# Side-chain requirements of a helical binder for Xre

A tryptophan near the C-terminus of Xre, an HTH-type transcriptional regulator from Bacillales, offers its broad ring to both helices of a 65-residue minibinder. From there the site extends across hydrophobic helical surfaces, edged with charged residues, to the target's N-terminus.

Target sequence: MLGERLTKLRKNKKMTQQGLAKELQISRSSLSQYEINKRQPDYETLKLIANYFHVSIDYLITGNIYSESPDEMWKELLDPKTQIFFKDLQNAPEEKIDELIRFWEFIQERDKKK

Starting binder: SPPEEMLEAMANVYQRMLRKLVRRLREENPGDSEEEIERRIRELEVEVYEFLQYLVRLIARGASQ

Predicted starting complex, target first:
Amino acid sequence: MLGERLTKLRKNKKMTQQGLAKELQISRSSLSQYEINKRQPDYETLKLIANYFHVSIDYLITGNIYSESPDEMWKELLDPKTQIFFKDLQNAPEEKIDELIRFWEFIQERDKKK
Amino acid sequence: SPPEEMLEAMANVYQRMLRKLVRRLREENPGDSEEEIERRIRELEVEVYEFLQYLVRLIARGASQ
């Protein structure tokens, strides 16, 4: 998860949470919440973290365990209906995320070959 | 810009899904070691990311071009 990667990056530079929060110009409380996955950084904060540690935003989100071409994903992310879907879902209540998890479970059961 | 906003939206959905799945994993496996749980979390990270990529492609294909 993002919090574990952030903690690892911070500890690899031998920094305290307070020291890193000062460098990123965020509160130590926010950094602590990011590291335990209690809060998610917004995009501006993700950019600050990625730039500071010289990593991609994709690494922070996923750990770069991506098997398909990023170029294909970028093109499809620019589709207007995809943008509307994820922006609406970003603001949706937790019950909508539960529905998404049930759909994910359905797909996982259908595709048992890994 | 639109690509940056899309990454934020996808990251939000990804982290919310993953947080719920990890919580369920821990609740359902209270006797598992932290090493075993961490391994399963890494598997979930891949599976959720691939699912969101699948959704992006499904929406793009299913939408009128």
């Amino acid at each position: 998860m993002l919090g574990e990667r952030l903690t690892k990056l911070r500890k690899n530079k031998k920094m305290t949470q307070q020291g890193l929060a000062k460098e990123l110009q965020i509160s130590r409380s926010s950094l602590s919440q990011y590291e335990i996955n209690k809060r998610q950084p917004d995009y501006e904060t993700l950019k600050l973290i990625a730039n500071y540690f010289h990593v991609s935003i994709d690494y922070l989100i996923t750990g770069n365990i991506y098997s398909e071409s990023p170029d294909e994903m970028w093109k499809e992310l620019l589709d207007p209906k995809t943008q509307i879907f994820f922006k609406d879902l970003q603001n949706a209540p937790e019950e909508k995320i539960d529905e998404l998890i049930r759909f994910w479970e359905f797909i996982q059961e259908r595709d048992k070959k890994k | 810009s639109p690509p940056e906003e899309m990454l934020e939206a996808m990251a939000n959905v990804y982290q919310r899904m993953l947080r719920k799945l990890v919580r369920r994993l821990r609740e359902e496996n209270p006797g598992d070691s932290e090493e075993e749980i961490e391994r399963r979390i890494r598997e979930l990270e891949v599976e959720v990311y691939e699912f969101l990529q699948y959704l992006v492609r499904l929406i793009a294909r299913g939408a009128s071009q």

All structures and outcomes here are computational predictions, untested by experiment. Each round makes swaps in the current lead, the best design so far, and only favorable rounds are carried forward. Swapped residues always belong to the binder; residues with three-letter names belong to the target unless marked otherwise.

## The first helix and the acidic rim

Round 1 swaps valine 13 to isoleucine and lysine 20 to asparagine. The valine rests on Phe86 and Leu89, while the lysine lies along Ile97 and Ile101 and forms salt bridges with Glu94 and Asp98. The pair is computed to be unfavorable. Isoleucine keeps the same partners; asparagine hydrogen-bonds to Glu94 but loses Ile97 and both bridges. Extra bulk at 13 or shorter reach at 20 could be responsible.

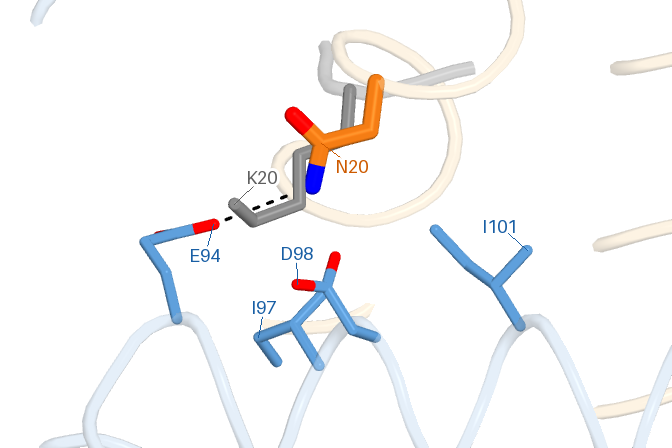
Lysine 20 to asparagine beside Glu94, Ile97, Asp98 and Ile101, with the old side chain gray, the new one orange and target residues blue. Each close-up shows one of several predicted models, with close polar atoms joined by dashes; the text goes by what most predictions agree on, which may be fewer bonds.

Round 2 changes glutamate 5 to arginine, at a salt bridge with Lys87, and valine 13 to tyrosine, against Phe86 and Leu89. The result is computed to be strongly unfavorable, and the binder can no longer be placed reliably. Charge repulsion and crowding by the ring are both plausible causes.

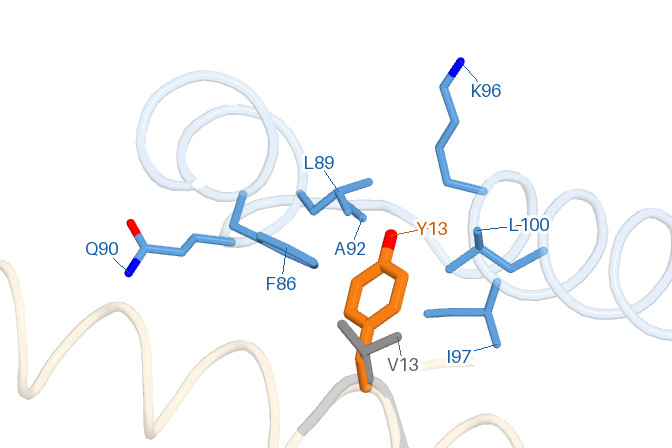
Valine 13 to tyrosine among Phe86, Leu89, Ile97 and Leu100.

In round 3, the swaps are lysine 20 to leucine, at the bridges to Glu94 and Asp98, and leucine 21 to isoleucine, on Ile101 and Trp104. Their computed effect is neutral. Position 21 keeps its partners, and the new leucine touches Glu94, Ile97 and Ile101, suggesting that nonpolar packing at 20 can make up for the lost bridges.

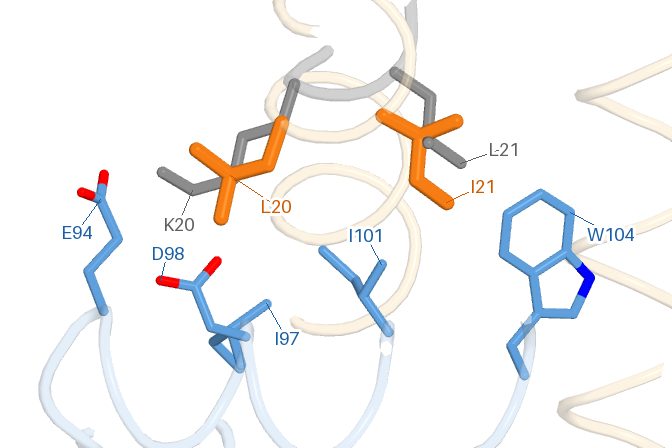
Lysine 20 to leucine and leucine 21 to isoleucine near Glu94, Ile97, Ile101 and Trp104.

## The edges of the interface

Round 4 swaps glutamate 4 to aspartate and leucine 44 to aspartate; the originals touch Tyr43 and Trp104, respectively. This is computed to be unfavorable. Position 4 stays on Tyr43 but sits near the like charge of Glu44, and position 44 only grazes Trp104. Repulsion and lost hydrophobic cover probably contribute.

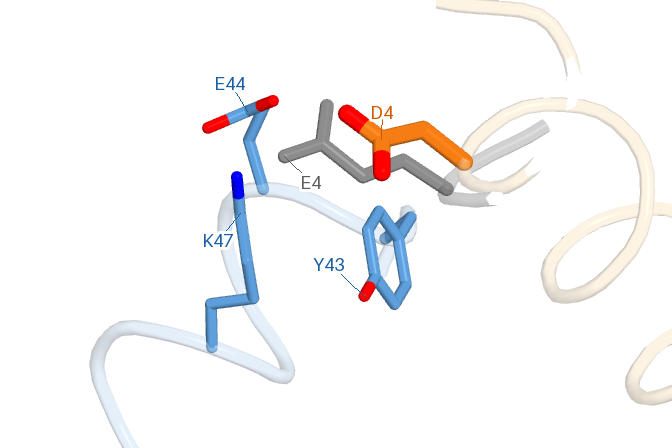
Glutamate 4 to aspartate beside Tyr43, Glu44 and Lys47.

Round 5 takes arginine 57 to tyrosine and glutamine 65 to proline. The arginine pairs with Glu68 and Glu76, whereas the terminal glutamine has no lasting partner. Little change is computed. Tyrosine scarcely reaches Glu76, but proline settles against Phe85 and Phe103, so a gain may offset a loss.

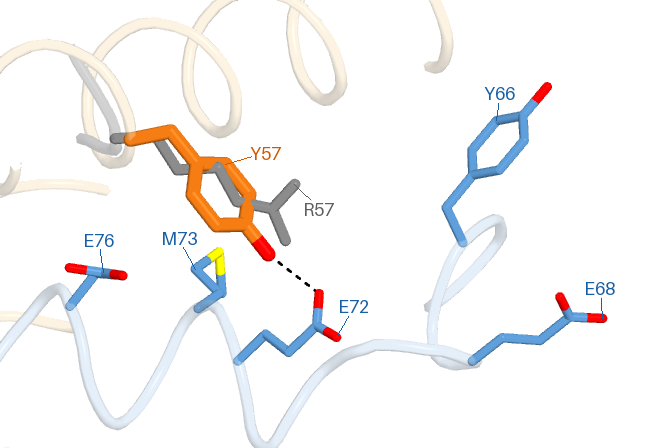
Arginine 57 to tyrosine near Glu68, Met73 and Glu76.

## From Met1 to Tyr66, and the helices beyond

Round 6 swaps asparagine 12 to isoleucine, against Gln90, and tyrosine 49 to histidine, where the second helix meets Thr62 and Tyr66. The combination is computed to be favorable and becomes the current lead. Isoleucine remains on Gln90, while histidine touches Ile65 and Tyr66. A more hydrophobic position 12 or a smaller ring at 49 may fit better, but their effects cannot be separated.

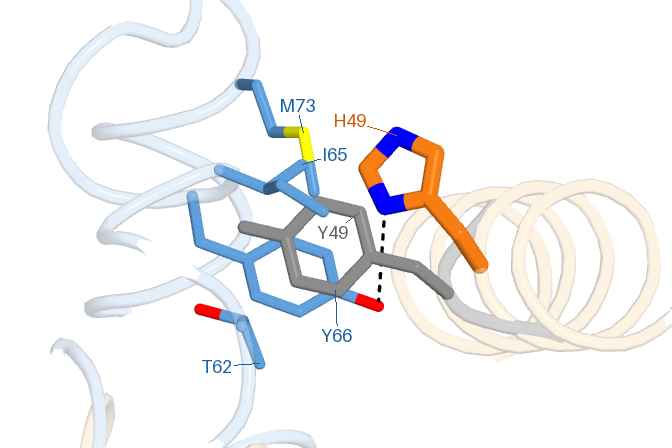
Tyrosine 49 to histidine beside Thr62, Ile65 and Tyr66.

Round 7 changes glutamine 15 to tyrosine and isoleucine 41 to tyrosine, replacing residues that touch Ile61 and Met1, respectively. Computed to be favorable, both swaps join the current lead. Binder Tyr15 lies against Leu2, Leu46 and Ile61 and hydrogen-bonds to the Pro41 backbone, while binder Tyr41 reaches Met1, Asn37 and Gln40. Binder Arg19 and Arg26 also gain hydrogen bonds to the target backbone. Tyrosine's ring and hydroxyl seem suited to this mixture of nonpolar side chains and available backbone.

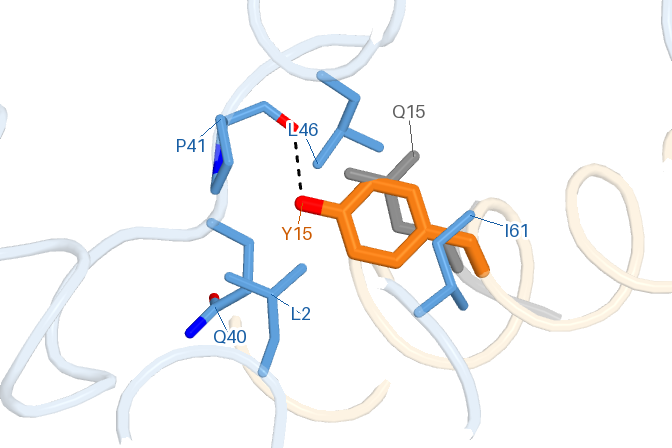
Glutamine 15 to tyrosine among Leu2, Pro41, Leu46 and Ile61.

Round 8 combines glutamate 8 to leucine, at a hydrogen bond with Tyr43, and lysine 20 to proline, at the bridges to Glu94 and Asp98. The outcome is computed to be highly unfavorable, with no dependable bound arrangement. Proline lacks the backbone amide hydrogen that a helix needs and likely distorts the first helix, though the leucine may share the blame.

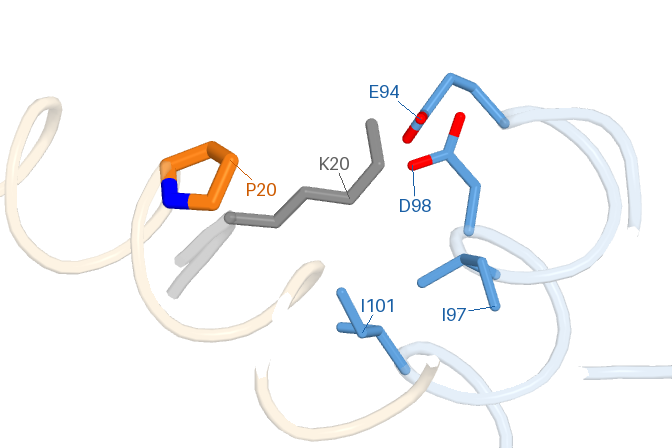
Lysine 20 to proline, laid onto the earlier design's pose, near Glu94, Ile97, Asp98 and Ile101.

Round 9 swaps tyrosine 41 to leucine and isoleucine 59 to glutamine. The tyrosine spans Met1, Asn37 and Gln40; the isoleucine covers Lys81, Thr82 and Phe85. Together the swaps are computed to be unfavorable. Leucine retains only Met1, and glutamine loses Lys81 while bringing a polar amide to Phe85. Packing probably suffers at one or both sites.

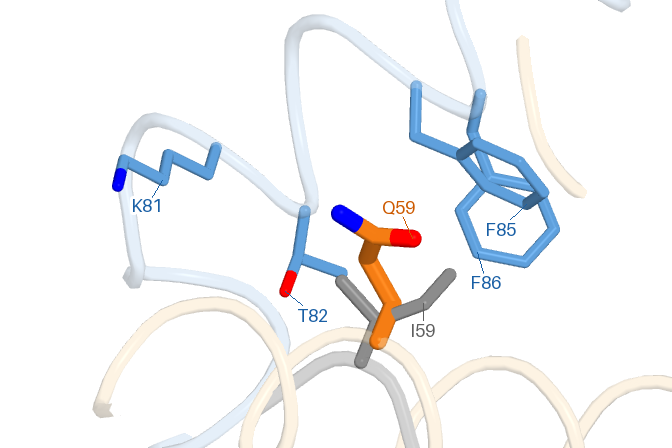
Isoleucine 59 to glutamine beside Lys81, Thr82 and Phe85.

In round 10, leucine 7 to isoleucine alters a contact with Tyr66, Ser67 and Trp74, and glutamine 53 to asparagine alters one with Met73. This pair is computed to be favorable and is carried forward. All those partners remain, and isoleucine adds Asp58. A closer fit of shape is possible, although such small contact changes explain little.

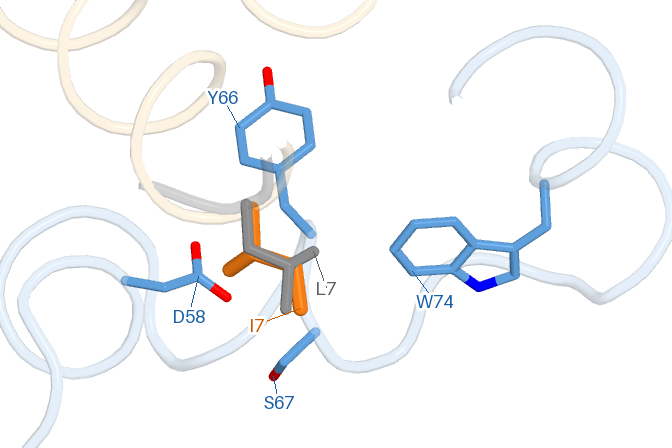
Leucine 7 to isoleucine among Asp58, Tyr66, Ser67 and Trp74.

## Around Gln90, Trp104 and their flanks

Round 11 swaps isoleucine 12 to glycine, between Tyr43 and Gln90, and phenylalanine 51 to histidine, against Leu100, Phe103 and Trp104. The change is computed to be unfavorable. Glycine holds no persistent contact, and histidine loses Leu100. Reduced hydrophobic packing is a likely cause, and glycine may also loosen the helix.

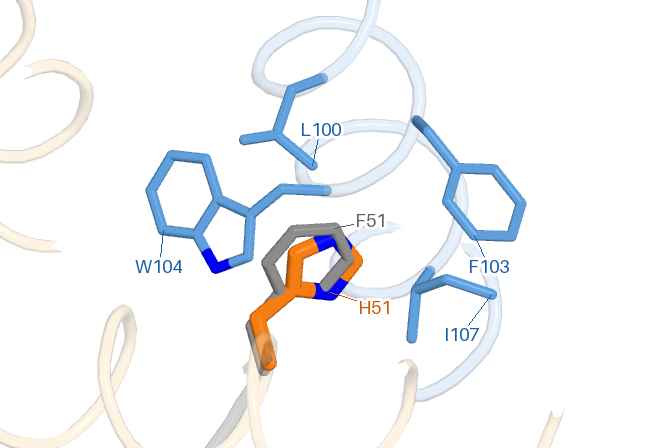
Phenylalanine 51 to histidine beside Leu100, Phe103 and Trp104.

Round 12 tries isoleucine 12 to methionine, again at Tyr43 and Gln90, with leucine 58 to arginine, which has no regular target partner. The result is computed to be neutral. Methionine keeps both contacts and arginine gains none, suggesting that position 12 accepts more than one sizeable nonpolar shape.

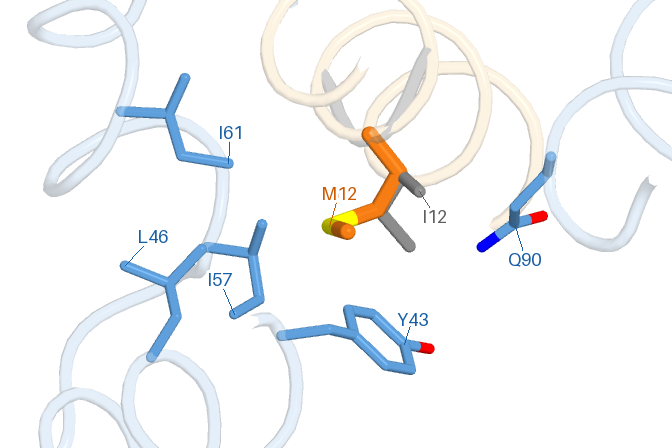
Isoleucine 12 to methionine near Tyr43, Ile61 and Gln90.

Round 13 changes alanine 9 to proline and glutamate 45 to aspartate. The alanine sits against Phe86, Lys87 and Gln90, and the glutamate against Met1. These swaps are computed to be markedly unfavorable. Proline loses Phe86, aspartate falls short of Met1, and contacts shift around the binder's N-terminus. A distorted first helix would fit this pattern, though the shorter acid may also matter.

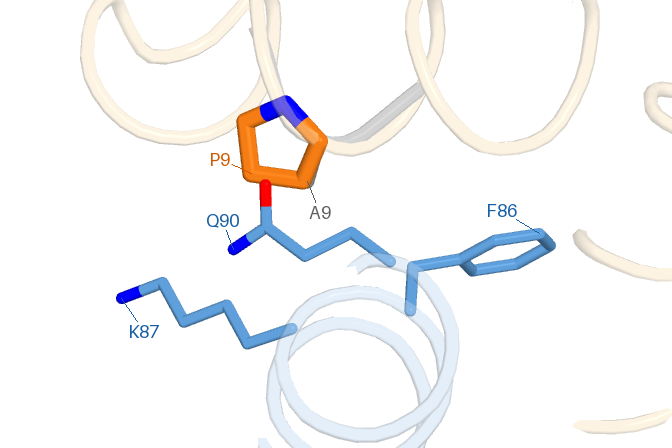
Alanine 9 to proline beside Phe86, Lys87 and Gln90.

Round 14 returns tyrosine 41 to isoleucine and swaps histidine 49 to tryptophan. In the current lead, the tyrosine touches only Met1, and the histidine touches Ile65 and Tyr66. By a wide margin, the variant is computed to be unfavorable. These contacts survive and tryptophan adds Met73, so local contacts do not explain the drop. Losses at binder positions 6, 7 and 9 hint that the larger ring may displace the binder.

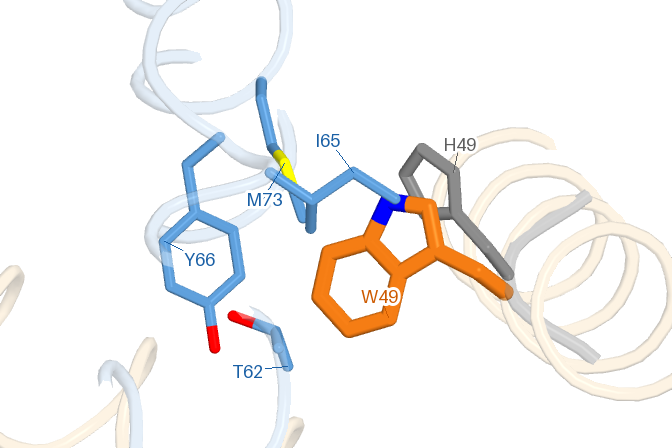
Histidine 49 to tryptophan among Thr62, Ile65, Tyr66 and Met73.

Round 15 pairs valine 13 to alanine, on Phe86, Leu89 and Gln90, with glutamate 38 to arginine, on Met1. The computed outcome is essentially unchanged. Arginine keeps Met1, and alanine retains only Phe86. Binder Met6 and Leu52 now also meet that ring, perhaps compensating for the smaller side chain.

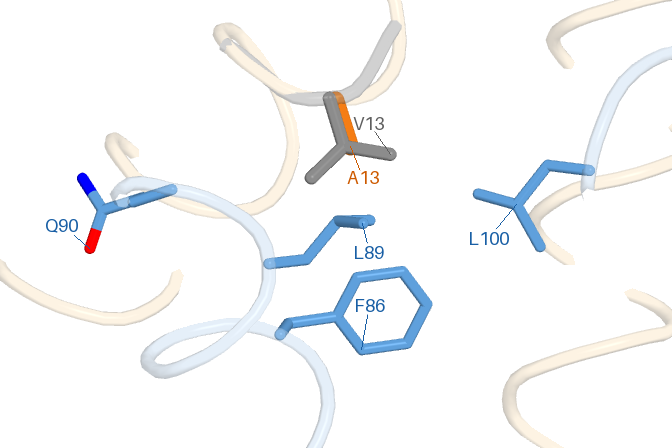
Valine 13 to alanine near Phe86, Leu89 and Gln90.

Round 16 swaps arginine 16 to proline and lysine 20 to arginine. The original arginine hydrogen-bonds to the backbone of Leu89, Gln90 and Ala92, pairs with Glu94 and touches Ile97; the lysine bridges to Glu94 and Asp98. The pair is computed to be strongly unfavorable. Position 20 keeps both bridges but loses Ile97, which is all that proline retains. The lost polar network and a disrupted helix are the likeliest causes.

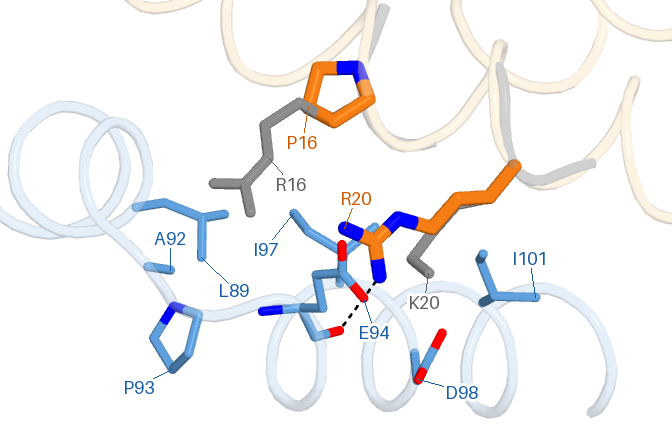
Arginine 16 to proline and lysine 20 to arginine beside Leu89, Ala92, Glu94 and Asp98.

Round 17 takes tyrosine 15 to isoleucine and phenylalanine 51 to tryptophan. The tyrosine engages Leu46, Ile61 and the Pro41 backbone, and the phenylalanine meets Leu100, Phe103 and Trp104. This combination is computed to be unfavorable. Isoleucine touches Gln40 and Ile61 but gives up Leu46 and the hydrogen bond. Tryptophan keeps its position's partners, yet binder Met17 and Leu44 lose contact with the target's Trp104. Either the missing tyrosine or crowding at 51 could account for the decline.

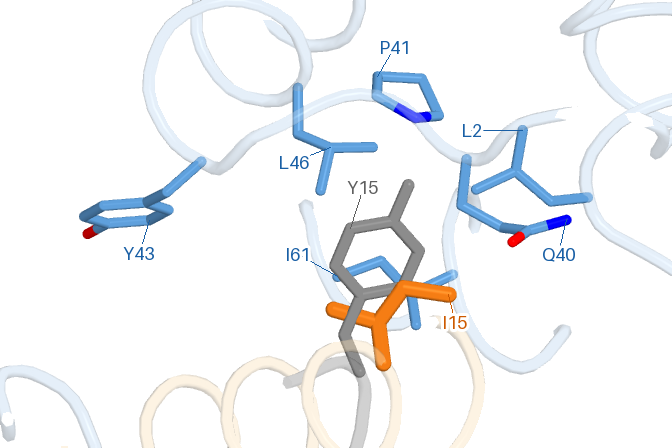
Tyrosine 15 to isoleucine among Gln40, Pro41, Leu46 and Ile61.

Round 18 swaps methionine 6 to valine and arginine 42 to glutamate. The methionine reaches Leu77, Thr82, Gln83 and Lys87, while the arginine touches Met1 and pairs with Glu4. The variant is computed to be unfavorable. Valine reaches only Leu77 and Gln83, and glutamate keeps Met1 without the salt bridge. Shorter reach and reversed charge may each carry a cost.

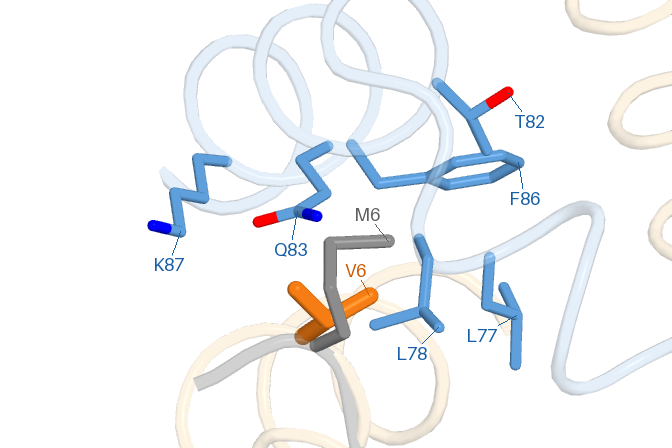
Methionine 6 to valine beside Leu77, Thr82, Gln83 and Lys87.

## The interface as a whole

The best design is the lead from round 10, computed to be far more favorable than the start. It carries leucine 7 to isoleucine, asparagine 12 to isoleucine, glutamine 15 to tyrosine, isoleucine 41 to tyrosine, tyrosine 49 to histidine and glutamine 53 to asparagine.

Final binder: SPPEEMIEAMAIVYYRMLRKLVRRLREENPGDSEEEIERRYRELEVEVHEFLNYLVRLIARGASQ

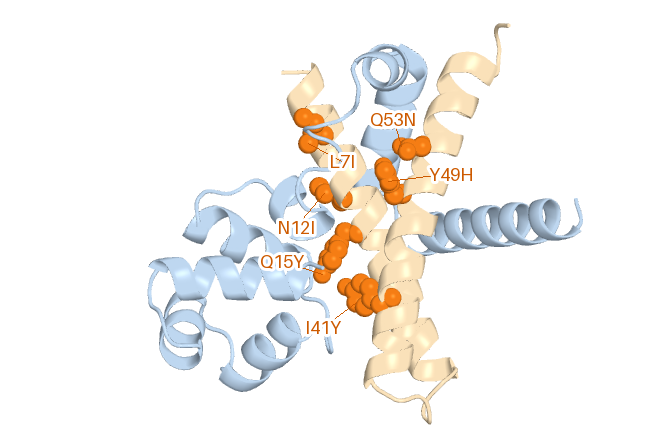
The final complex, with the target pale blue, the binder pale orange and the side chains that differ from the start as orange spheres.

Because every swap comes with a partner, preferences at single positions remain inferences. The predictions favor hydrophobic cover for Trp104 and its neighbors from binder positions 17, 21, 44 and 51, with phenylalanine at 51. Along the target surface from Trp74 to Gln90, they favor methionine at 6, isoleucine at 7 and 59, a sizeable nonpolar residue at 12 and small side chains at 9 and 13. Toward the target's N-terminal half, they favor tyrosines at 15 and 41 and a compact histidine at 49, with asparagine at 53 beside Met73.

Among polar contacts, the favored designs keep arginine at 16 against the target backbone, glutamate at 5 opposite Lys87 and arginine at 42 opposite Glu4. Position 20 appears to need reach toward Ile97 more than charge. The predictions weigh against proline or glycine within the first helix, oversized rings at 13, 49 or 51, polar replacements at 44 or 59, and charges placed beside like charges on the target.